Scientist: The target is a helix-turn-helix domain-containing protein from Vibrio.

Target sequence: MSKSVPIKELDKLFTTEELAEVEYRSRSLRLSLELVELMHQTGKTRQQLLNDTGLTENDLQQIEWSGFDISISVLEKYVNALGGKLQICAETPTETKKLYVSPV

Starting minibinder sequence: PEKFRVMPFDHDGKEYVIEVPKDAEANANSVREIYDNVAEENGEDPEEDYDFYDVVIRVLVYLQLKQ

Folding the sequences together gives this model.
């Protein structure tokens, strides 16, 4: 087993531009993680979603892998399948505006 | 051994070591699996103001970029 490496030492292996890409991809993967966590928090399994809802294997792979590249339509299908409603909001310096709210 | 070992921080004298398979894929299920091993091996979740999910995510992204 090799020695552990402090995470800050890993950053030194990358240029500033590469670190910006790391930050972007990290935020993107975090979104996929939050969506999968949401499934587990609702008590549903991947198989239950495939069997009991209109979600497909491709939809679930998009949720699990694609982060910011998840289509809004798949995101809405997924949230609705979990019993929720998707809202898309934009916060500006002067207001928070609801851009979209899934129908009931 | 096919694992990459990372020490995420050493604040307040507590150190955590995260083991990430070198062939791990950068997806949500991999993050959850690796995080569960960290929590299980340490006997508790990390401090509330430190998100080990973010550490696991960052390591997986590093591996993806370095191939």
């Amino acid at each position: 087993m090799s020695k552990s490496v402090p995470i800050k030492e890993l950053d030194k292996l990358f240029t500033t531009e590469e670190l910006a890409e790391v930050e972007y991809r990290s935020r993107s993967l975090r979104l996929s993680l939050e969506l999968v966590e949401l499934m587990h928090q609702t008590g549903k399994t991947r198989q239950q979603l495939l069997n009991d809802t209109g979600l497909t294997e491709n939809d679930l792979q998009q949720i699990e892998w694609s982060g910011f590249d998840i289509s809004i339509s798949v995101l809405e299908k997924y949230v609705n399948a979990l019993g929720g409603k998707l809202q898309i909001c934009a916060e500006t310096p002067t207001e928070t505006k609801k851009l979209y709210v899934s129908p009931v | 051994p096919e694992k990459f070992r990372v020490m995420p921080f050493d604040h307040d004298g507590k150190e955590y070591v995260i083991e990430v398979p070198k062939d791990a894929e950068a997806n949500a299920n991999s993050v959850r699996e690796i995080y569960d091993n960290v929590a299980e091996e340490n006997g508790e979740d990390p401090e509330e103001d430190y998100d080990f999910y973010d550490v696991v995510i960052r390591v997986l992204v590093y591996l993806q970029l370095k191939q």

Colleague: All structures and binding outcomes here are computed predictions, not experimental measurements.

Scientist: What does valine in place of the binder's Ile57 do?

Colleague: Predicted binding is about the same, so the starting design remains the running best. Isoleucine, in the binder's second helix, rests against target Ser26, Leu29 and Arg30. The shorter valine keeps Ser26 and Leu29, suggesting that reaching Arg30 from here matters little.

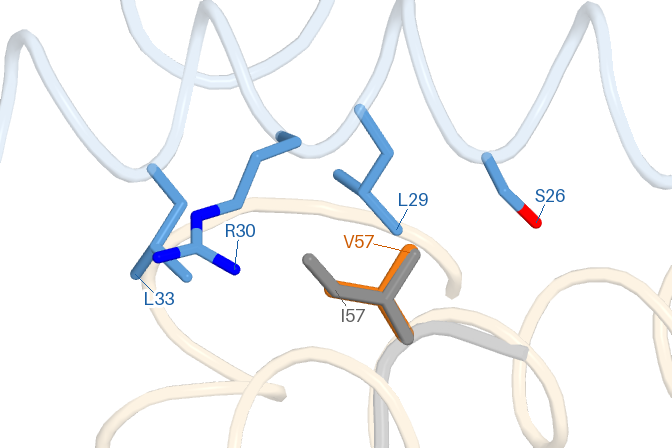
Valine in place of Ile57 near target Ser26, Leu29 and Arg30, with the old side chain gray, the new orange and target residues blue. Each close-up shows one of several predicted models, with close polar atoms joined by dashes; the text counts only contacts that most of the models share.

Scientist: How about threonine in place of Glu25, valine in place of Ala26 and valine in place of Ala28?

Colleague: That is a large predicted loss. Binder loop position 25 gives up target Trp65, while 26 stays peripheral. In the first helix, Val28 loses alanine's backbone hydrogen bond to target Glu64. This step alone cannot apportion the blame.

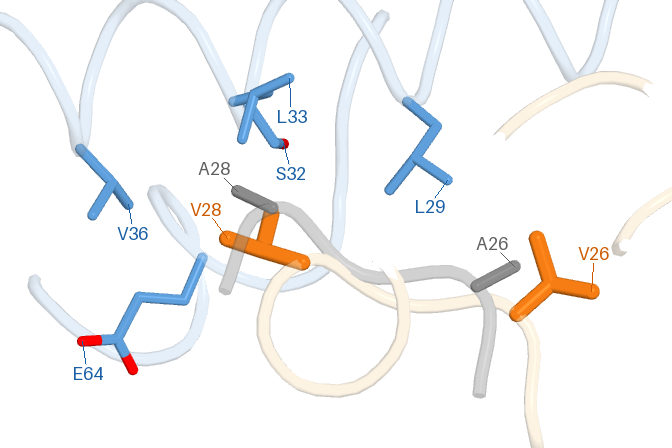
Valines in place of Ala26 and Ala28, with target Leu29, Ser32, Val36 and Glu64.

Scientist: And valine in place of Ala28 alone?

Colleague: A predicted loss, though a smaller one. Valine still meets target Ser32, Leu33 and Val36 but loses Glu64, and binder Met7 loses its backbone hydrogen bonds to target Val5 and Ile7. The branched side chain may need enough extra room to shift the binder.

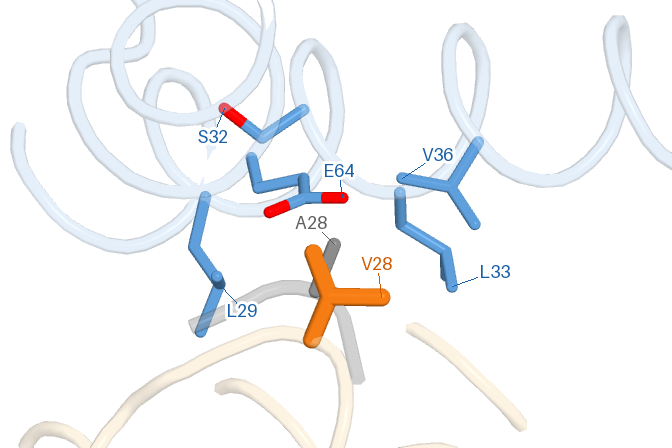
Valine in place of Ala28, with target Ser32, Leu33, Val36 and Glu64.

Scientist: What about aspartate in place of Asn29, leucine in place of Val55 and glycine in place of Leu65?

Colleague: Together they bring a large predicted loss. Binder Asp29 trades a hydrogen bond to target Glu64 for a like charge beside it. Leu55 settles against target Ile7, but glycine gives up leucine's packing against target Glu21, Val22 and Arg25. Repulsion and lost packing could both contribute.

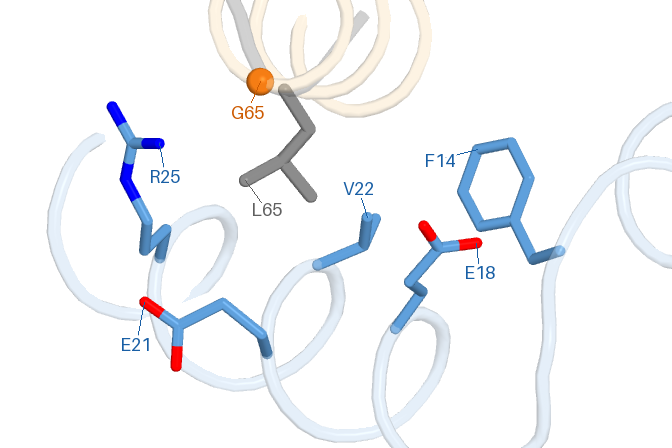
Glycine in place of Leu65, with target Glu21, Val22 and Arg25.

Scientist: What happens with aspartate in place of Leu65?

Colleague: The prediction is a loss. Near the end of the binder's second helix, aspartate forms a salt bridge with target Arg25 but no longer covers Glu21 and Val22. The charge pair apparently cannot make up for leucine's nonpolar surface.

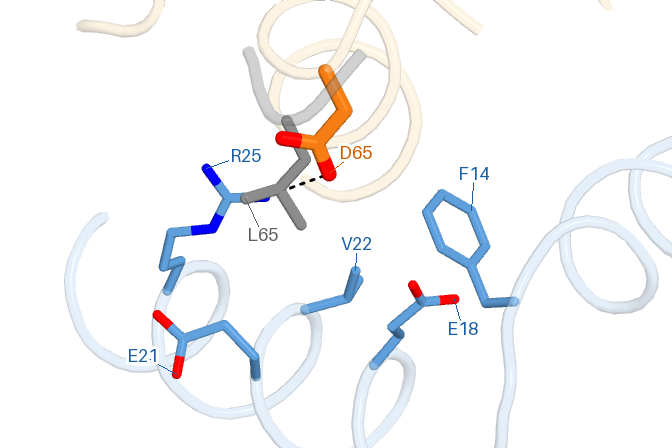
Aspartate in place of Leu65, with target Glu21, Val22 and Arg25.

Scientist: And methionine in place of Tyr62?

Colleague: This gives a predicted gain and becomes the running best. From the second helix, methionine touches the same target residues, Leu10, Asp11, Phe14 and Val22, without tyrosine's hydrogen bond to Asp11. No new contact explains the gain, though a flexible side chain may fit this mostly hydrophobic patch better than a rigid ring.

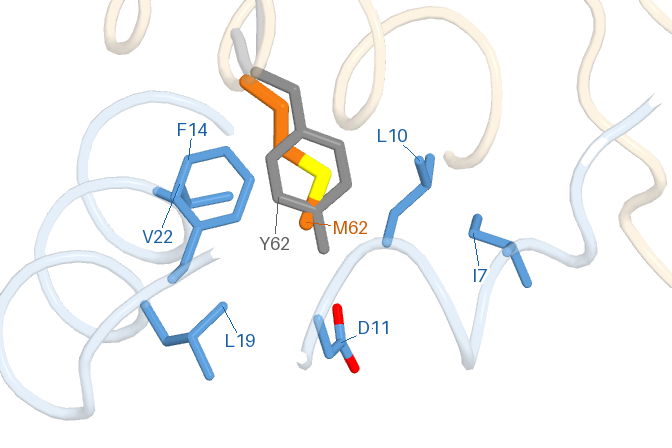
Methionine in place of Tyr62, with target Leu10, Asp11, Phe14 and Val22.

Scientist: Keeping Met62, what about glutamine in place of Arg5, leucine in place of Val31 and methionine in place of Val61?

Colleague: A large loss is predicted. On the binder's first strand, Gln5 keeps the backbone pairing with target Val5 but loses Ser2 and Ser4. Leu31 retains target Leu29 and Leu33, and Met61 adds target Ser26. Lost strand contacts or added bulk could be responsible.

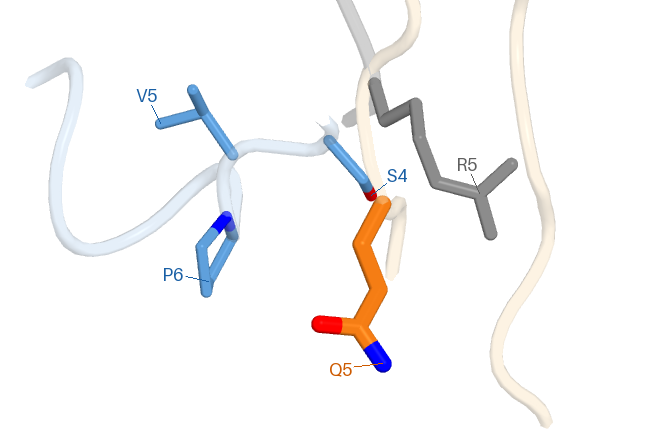
Glutamine in place of Arg5 near target Ser4, Val5 and Pro6, with the old binder laid onto the new pose.

Scientist: How does lysine in place of Ala28 fare?

Colleague: It produces a large predicted loss. Lysine reaches target Trp65 but loses Ser32 and the backbone hydrogen bond to Glu64, while binder Glu25 comes off that tryptophan. As with valine, the site seems too tight for more than a small side chain.

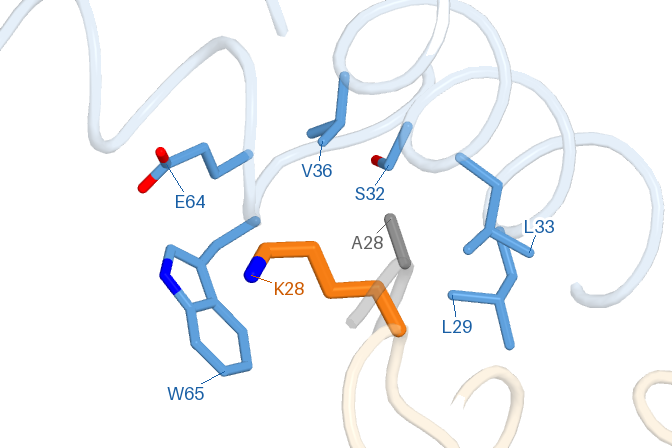
Lysine in place of Ala28, with target Ser32, Val36, Glu64 and Trp65.

Scientist: And phenylalanine in place of Val61?

Colleague: That step is a predicted loss. The ring keeps valine's contacts with target Val22 and Arg25 and adds Ser26 and Leu29. However, binder Val31 loses target Leu29, and binder Leu65 loses target Glu21 and Arg25, so the ring probably crowds out its neighbours.

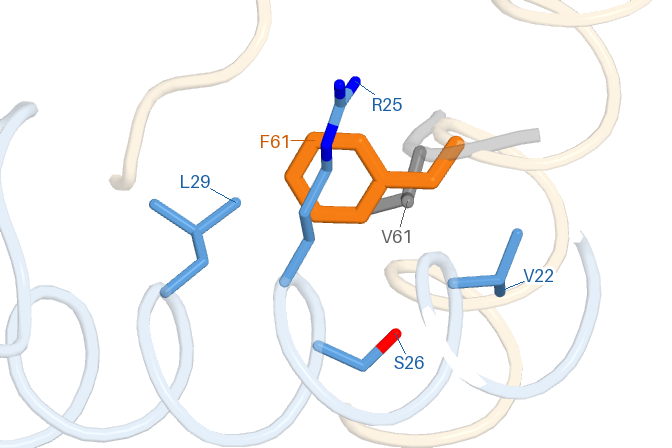
Phenylalanine in place of Val61, with target Val22, Arg25, Ser26 and Leu29.

Scientist: What does tyrosine in place of Glu25 do?

Colleague: It causes a large predicted loss. Both side chains lie against target Trp65, so the contacts do not explain the result.

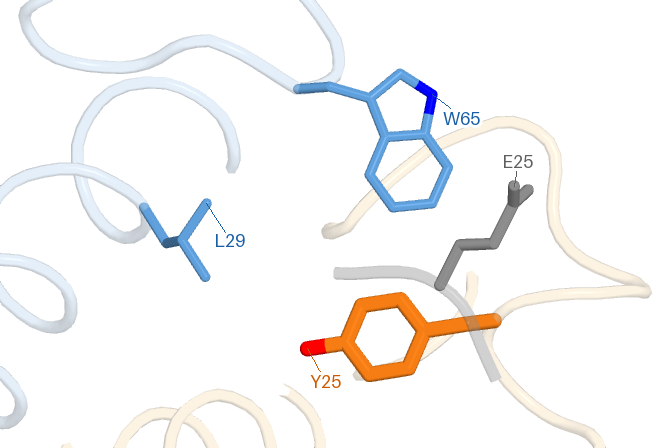
Tyrosine in place of Glu25, with target Leu29 and Trp65.

Scientist: What about serine in place of Met7, leucine in place of Pro8 and lysine in place of Tyr53?

Colleague: The result is a predicted gain, and all three join Met62 in the running best. Binder Ser7 keeps the backbone pairing with target Val5 and Ile7 and adds a hydrogen bond to Ser4. Leu8 nestles against target Ile7, which proline only grazes. In the second helix, Lys53 stays against target Leu33 and replaces tyrosine's hydrogen bond to target Glu37 with a salt bridge. Each could help, but none is isolated.

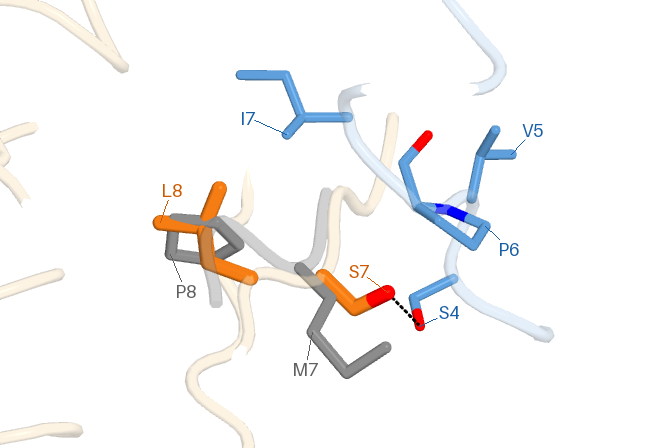
Serine in place of Met7 and leucine in place of Pro8, with target Ser4, Val5, Pro6 and Ile7.

Scientist: From there, what about glutamine in place of Asp51?

Colleague: A large predicted loss follows, and the binder cannot be placed reliably on the target. Aspartate, in the loop before the second helix, forms a salt bridge with target Arg30 that neutral glutamine cannot make. That pairing may help anchor the binder, although the variant's contacts are unknown.

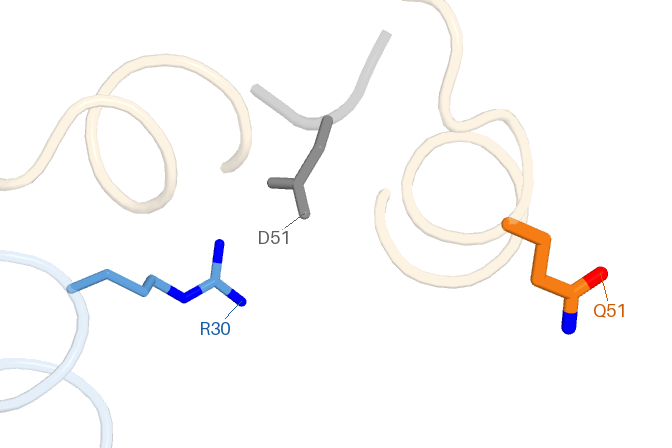
Glutamine in place of Asp51 near target Arg30, with the variant laid onto the earlier design's pose.

Scientist: And leucine in place of Arg32, valine in place of Ile57 and isoleucine in place of Leu65?

Colleague: This too is a large predicted loss, with no trustworthy arrangement of the complex. In the running best, Arg32 bonds to target Glu37 and His40, Ile57 sits by target Leu29, and Leu65 by target Phe14 and Val22. What their replacements touch is uncertain.

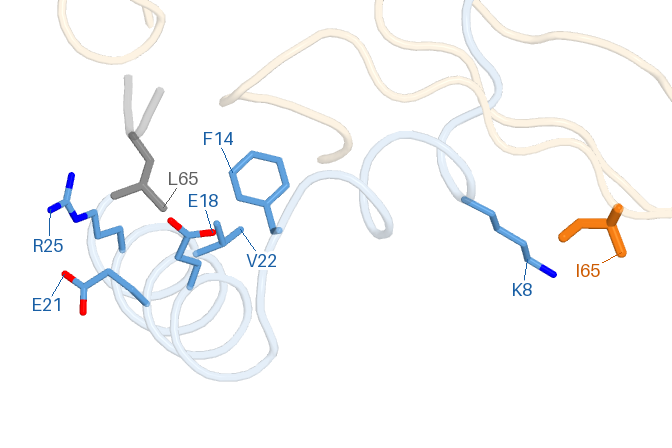
Isoleucine in place of Leu65 near target Phe14, Glu21, Val22 and Arg25, with the variant laid onto the earlier design's pose.

Scientist: How about threonine in place of Val61?

Colleague: Predicted binding holds roughly steady, and valine stays. Threonine keeps target Arg25, loses Val22 and forms a hydrogen bond to Ser26. It is about valine's size, and its hydroxyl may offset the lost nonpolar contact.

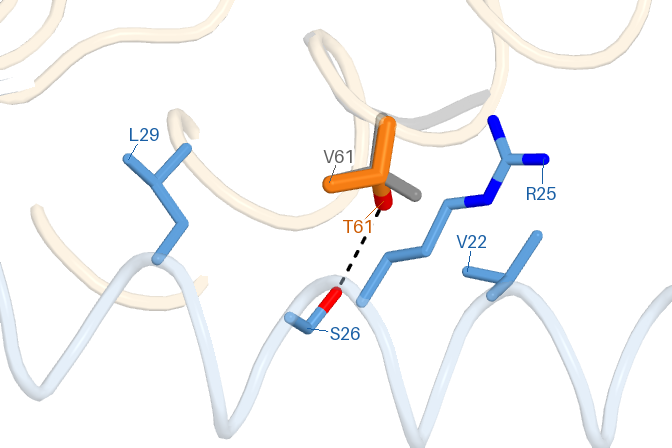
Threonine in place of Val61, with target Val22, Arg25 and Ser26.

Scientist: What of isoleucine in place of Leu65 by itself?

Colleague: The prediction is essentially unchanged, so leucine stays. Isoleucine covers the same target residues, Phe14, Glu21, Val22 and Arg25, although binder Gln64 loses its hydrogen bond to that arginine. Either hydrophobic shape seems to supply the packing that aspartate and glycine lack.

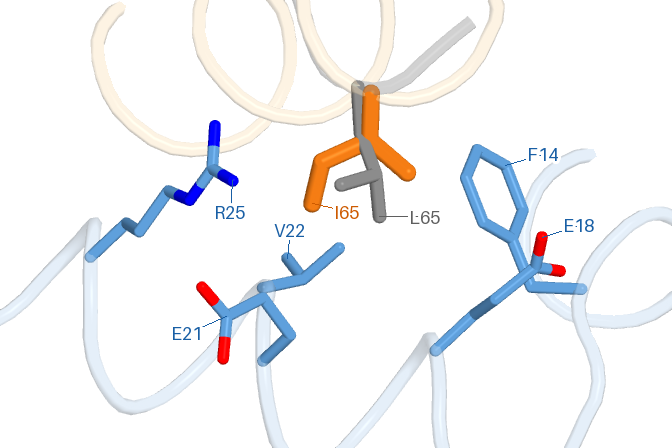
Isoleucine in place of Leu65, with target Phe14, Glu21, Val22 and Arg25.

Scientist: And glycine in place of Ala28, aspartate in place of Asn29 and alanine in place of Ile57?

Colleague: They come out about even in the prediction and are not carried forward. Glycine sheds alanine's packing but preserves the backbone hydrogen bond to target Glu64, while Asp29 loses asparagine's bond to that residue. Ala57 retains only target Leu29. New packing, binder Val55 against target Ile7 and binder Lys53 against target Arg30, may compensate, though the latter brings like charges together.

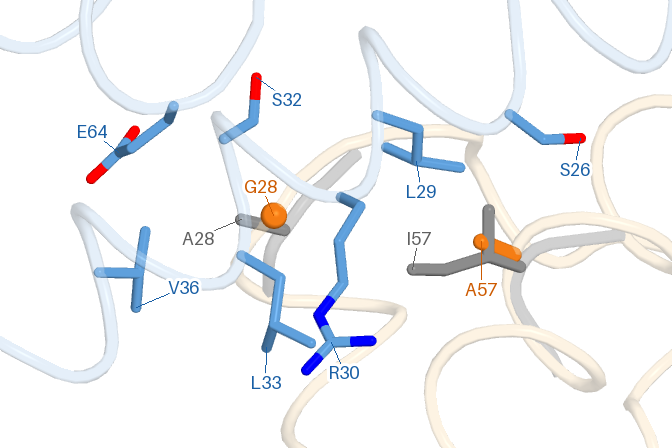
Glycine in place of Ala28 and alanine in place of Ile57, with target Leu29, Arg30, Ser32 and Glu64.

Scientist: What does leucine in place of Arg32 do alone?

Colleague: Little difference is predicted, and arginine stays. From the first helix, leucine still leans on target Leu33 and Glu37, without the Glu37 salt bridge or His40 hydrogen bond, so those appear dispensable here. Binder Leu32, Val57 and Ile65 are thus each tolerated singly, Val57 in the starting design, yet give a large predicted loss together.

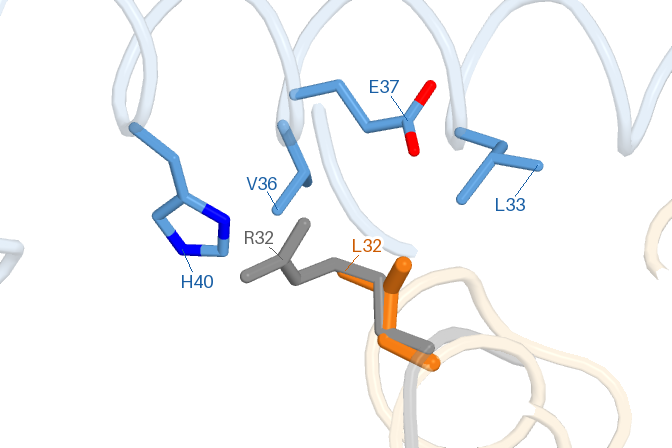
Leucine in place of Arg32, with target Leu33, Val36, Glu37 and His40.

Scientist: What about tyrosine in place of Arg5, lysine in place of Ala26 and phenylalanine in place of Val31?

Colleague: That combination shows a large predicted loss. Tyr5 keeps only target Ser2, losing Met1, Ser4 and the backbone pairing with Val5. Lys26 remains peripheral, and Phe31 holds target Leu33 but loses Leu29. A loosened strand or a poorly fitting ring might explain it.

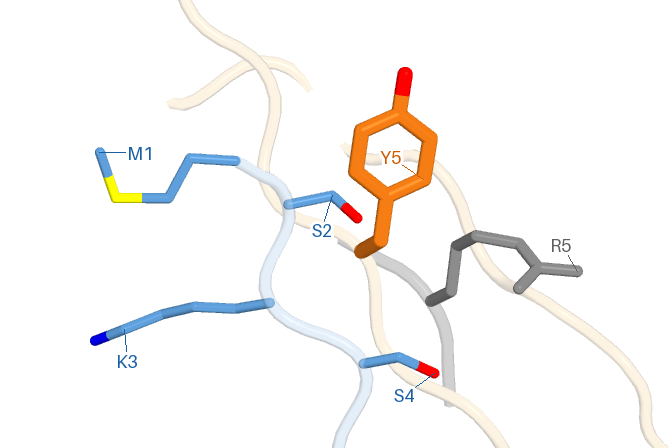
Tyrosine in place of Arg5, with target Met1, Ser2, Lys3 and Ser4.

Scientist: And valine in place of Glu25, isoleucine in place of Arg58 and histidine in place of Gln64?

Colleague: The predicted loss is large. Binder Val25 has no stable hold on target Trp65, and His64 loses the hydrogen bond to target Arg25. In the second helix, Ile58 cannot make arginine's salt bridges with target Asp11 and Glu23. Leaving those acids without their partner is plausibly costly, but the changes cannot be separated.

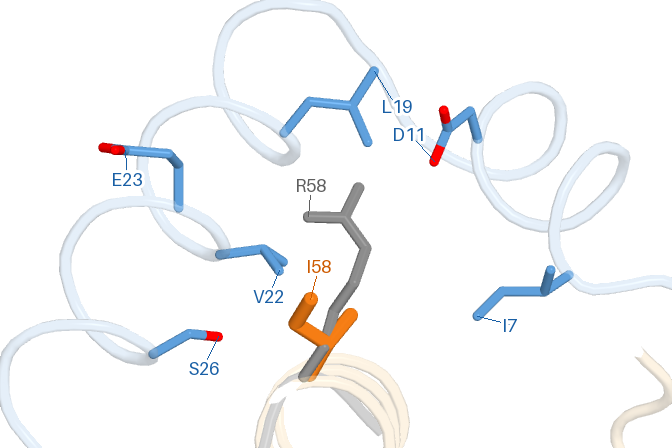
Isoleucine in place of Arg58, with target Asp11, Val22 and Glu23.

Scientist: Which design is best overall?

Colleague: The one with serine in place of Met7, leucine in place of Pro8, lysine in place of Tyr53 and methionine in place of Tyr62. It is a large predicted gain over the start, with a confidently modelled interface.

Final sequence: PEKFRVSLFDHDGKEYVIEVPKDAEANANSVREIYDNVAEENGEDPEEDYDFKDVVIRVLVMLQLKQ

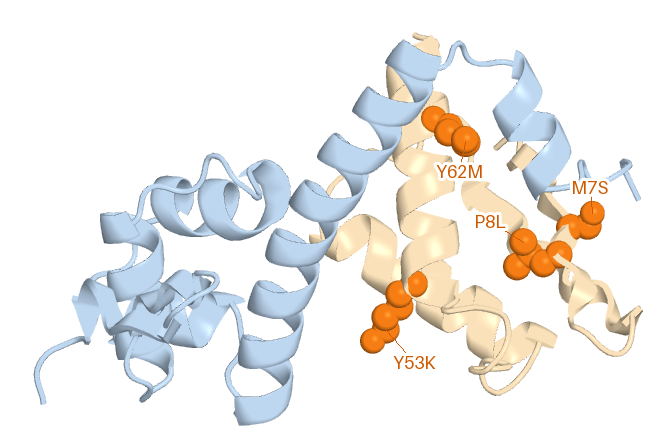
The final complex, with the target pale blue, the binder pale orange and side chains that differ from the start as orange spheres.

Scientist: So what does this target want from a binder?

Colleague: The predictions favor a binder strand whose backbone pairs with target Val5 and Ile7, carrying Arg5, Ser7 and Leu8. The last two are supported only as a group with Lys53, opposite target Glu37.

Along the binder's second helix, they favor flexible, nonpolar methionine at 62 against target Leu10 and Phe14, compact valine or threonine at 61, and leucine or isoleucine at 65. They also favor complementary charges: Asp51 facing target Arg30 and, less certainly, Arg58 between target Asp11 and Glu23. Binder position 28 does best when small, with its backbone bonded to target Glu64, and Glu25 is worth keeping beside target Trp65.

They disfavor bulk at binder position 28, an aromatic ring at 25 or 61, aspartate at 65 and loss of the charge at 51. Positions 32 and 57 are more forgiving, but changes tolerated separately can combine into a large predicted loss.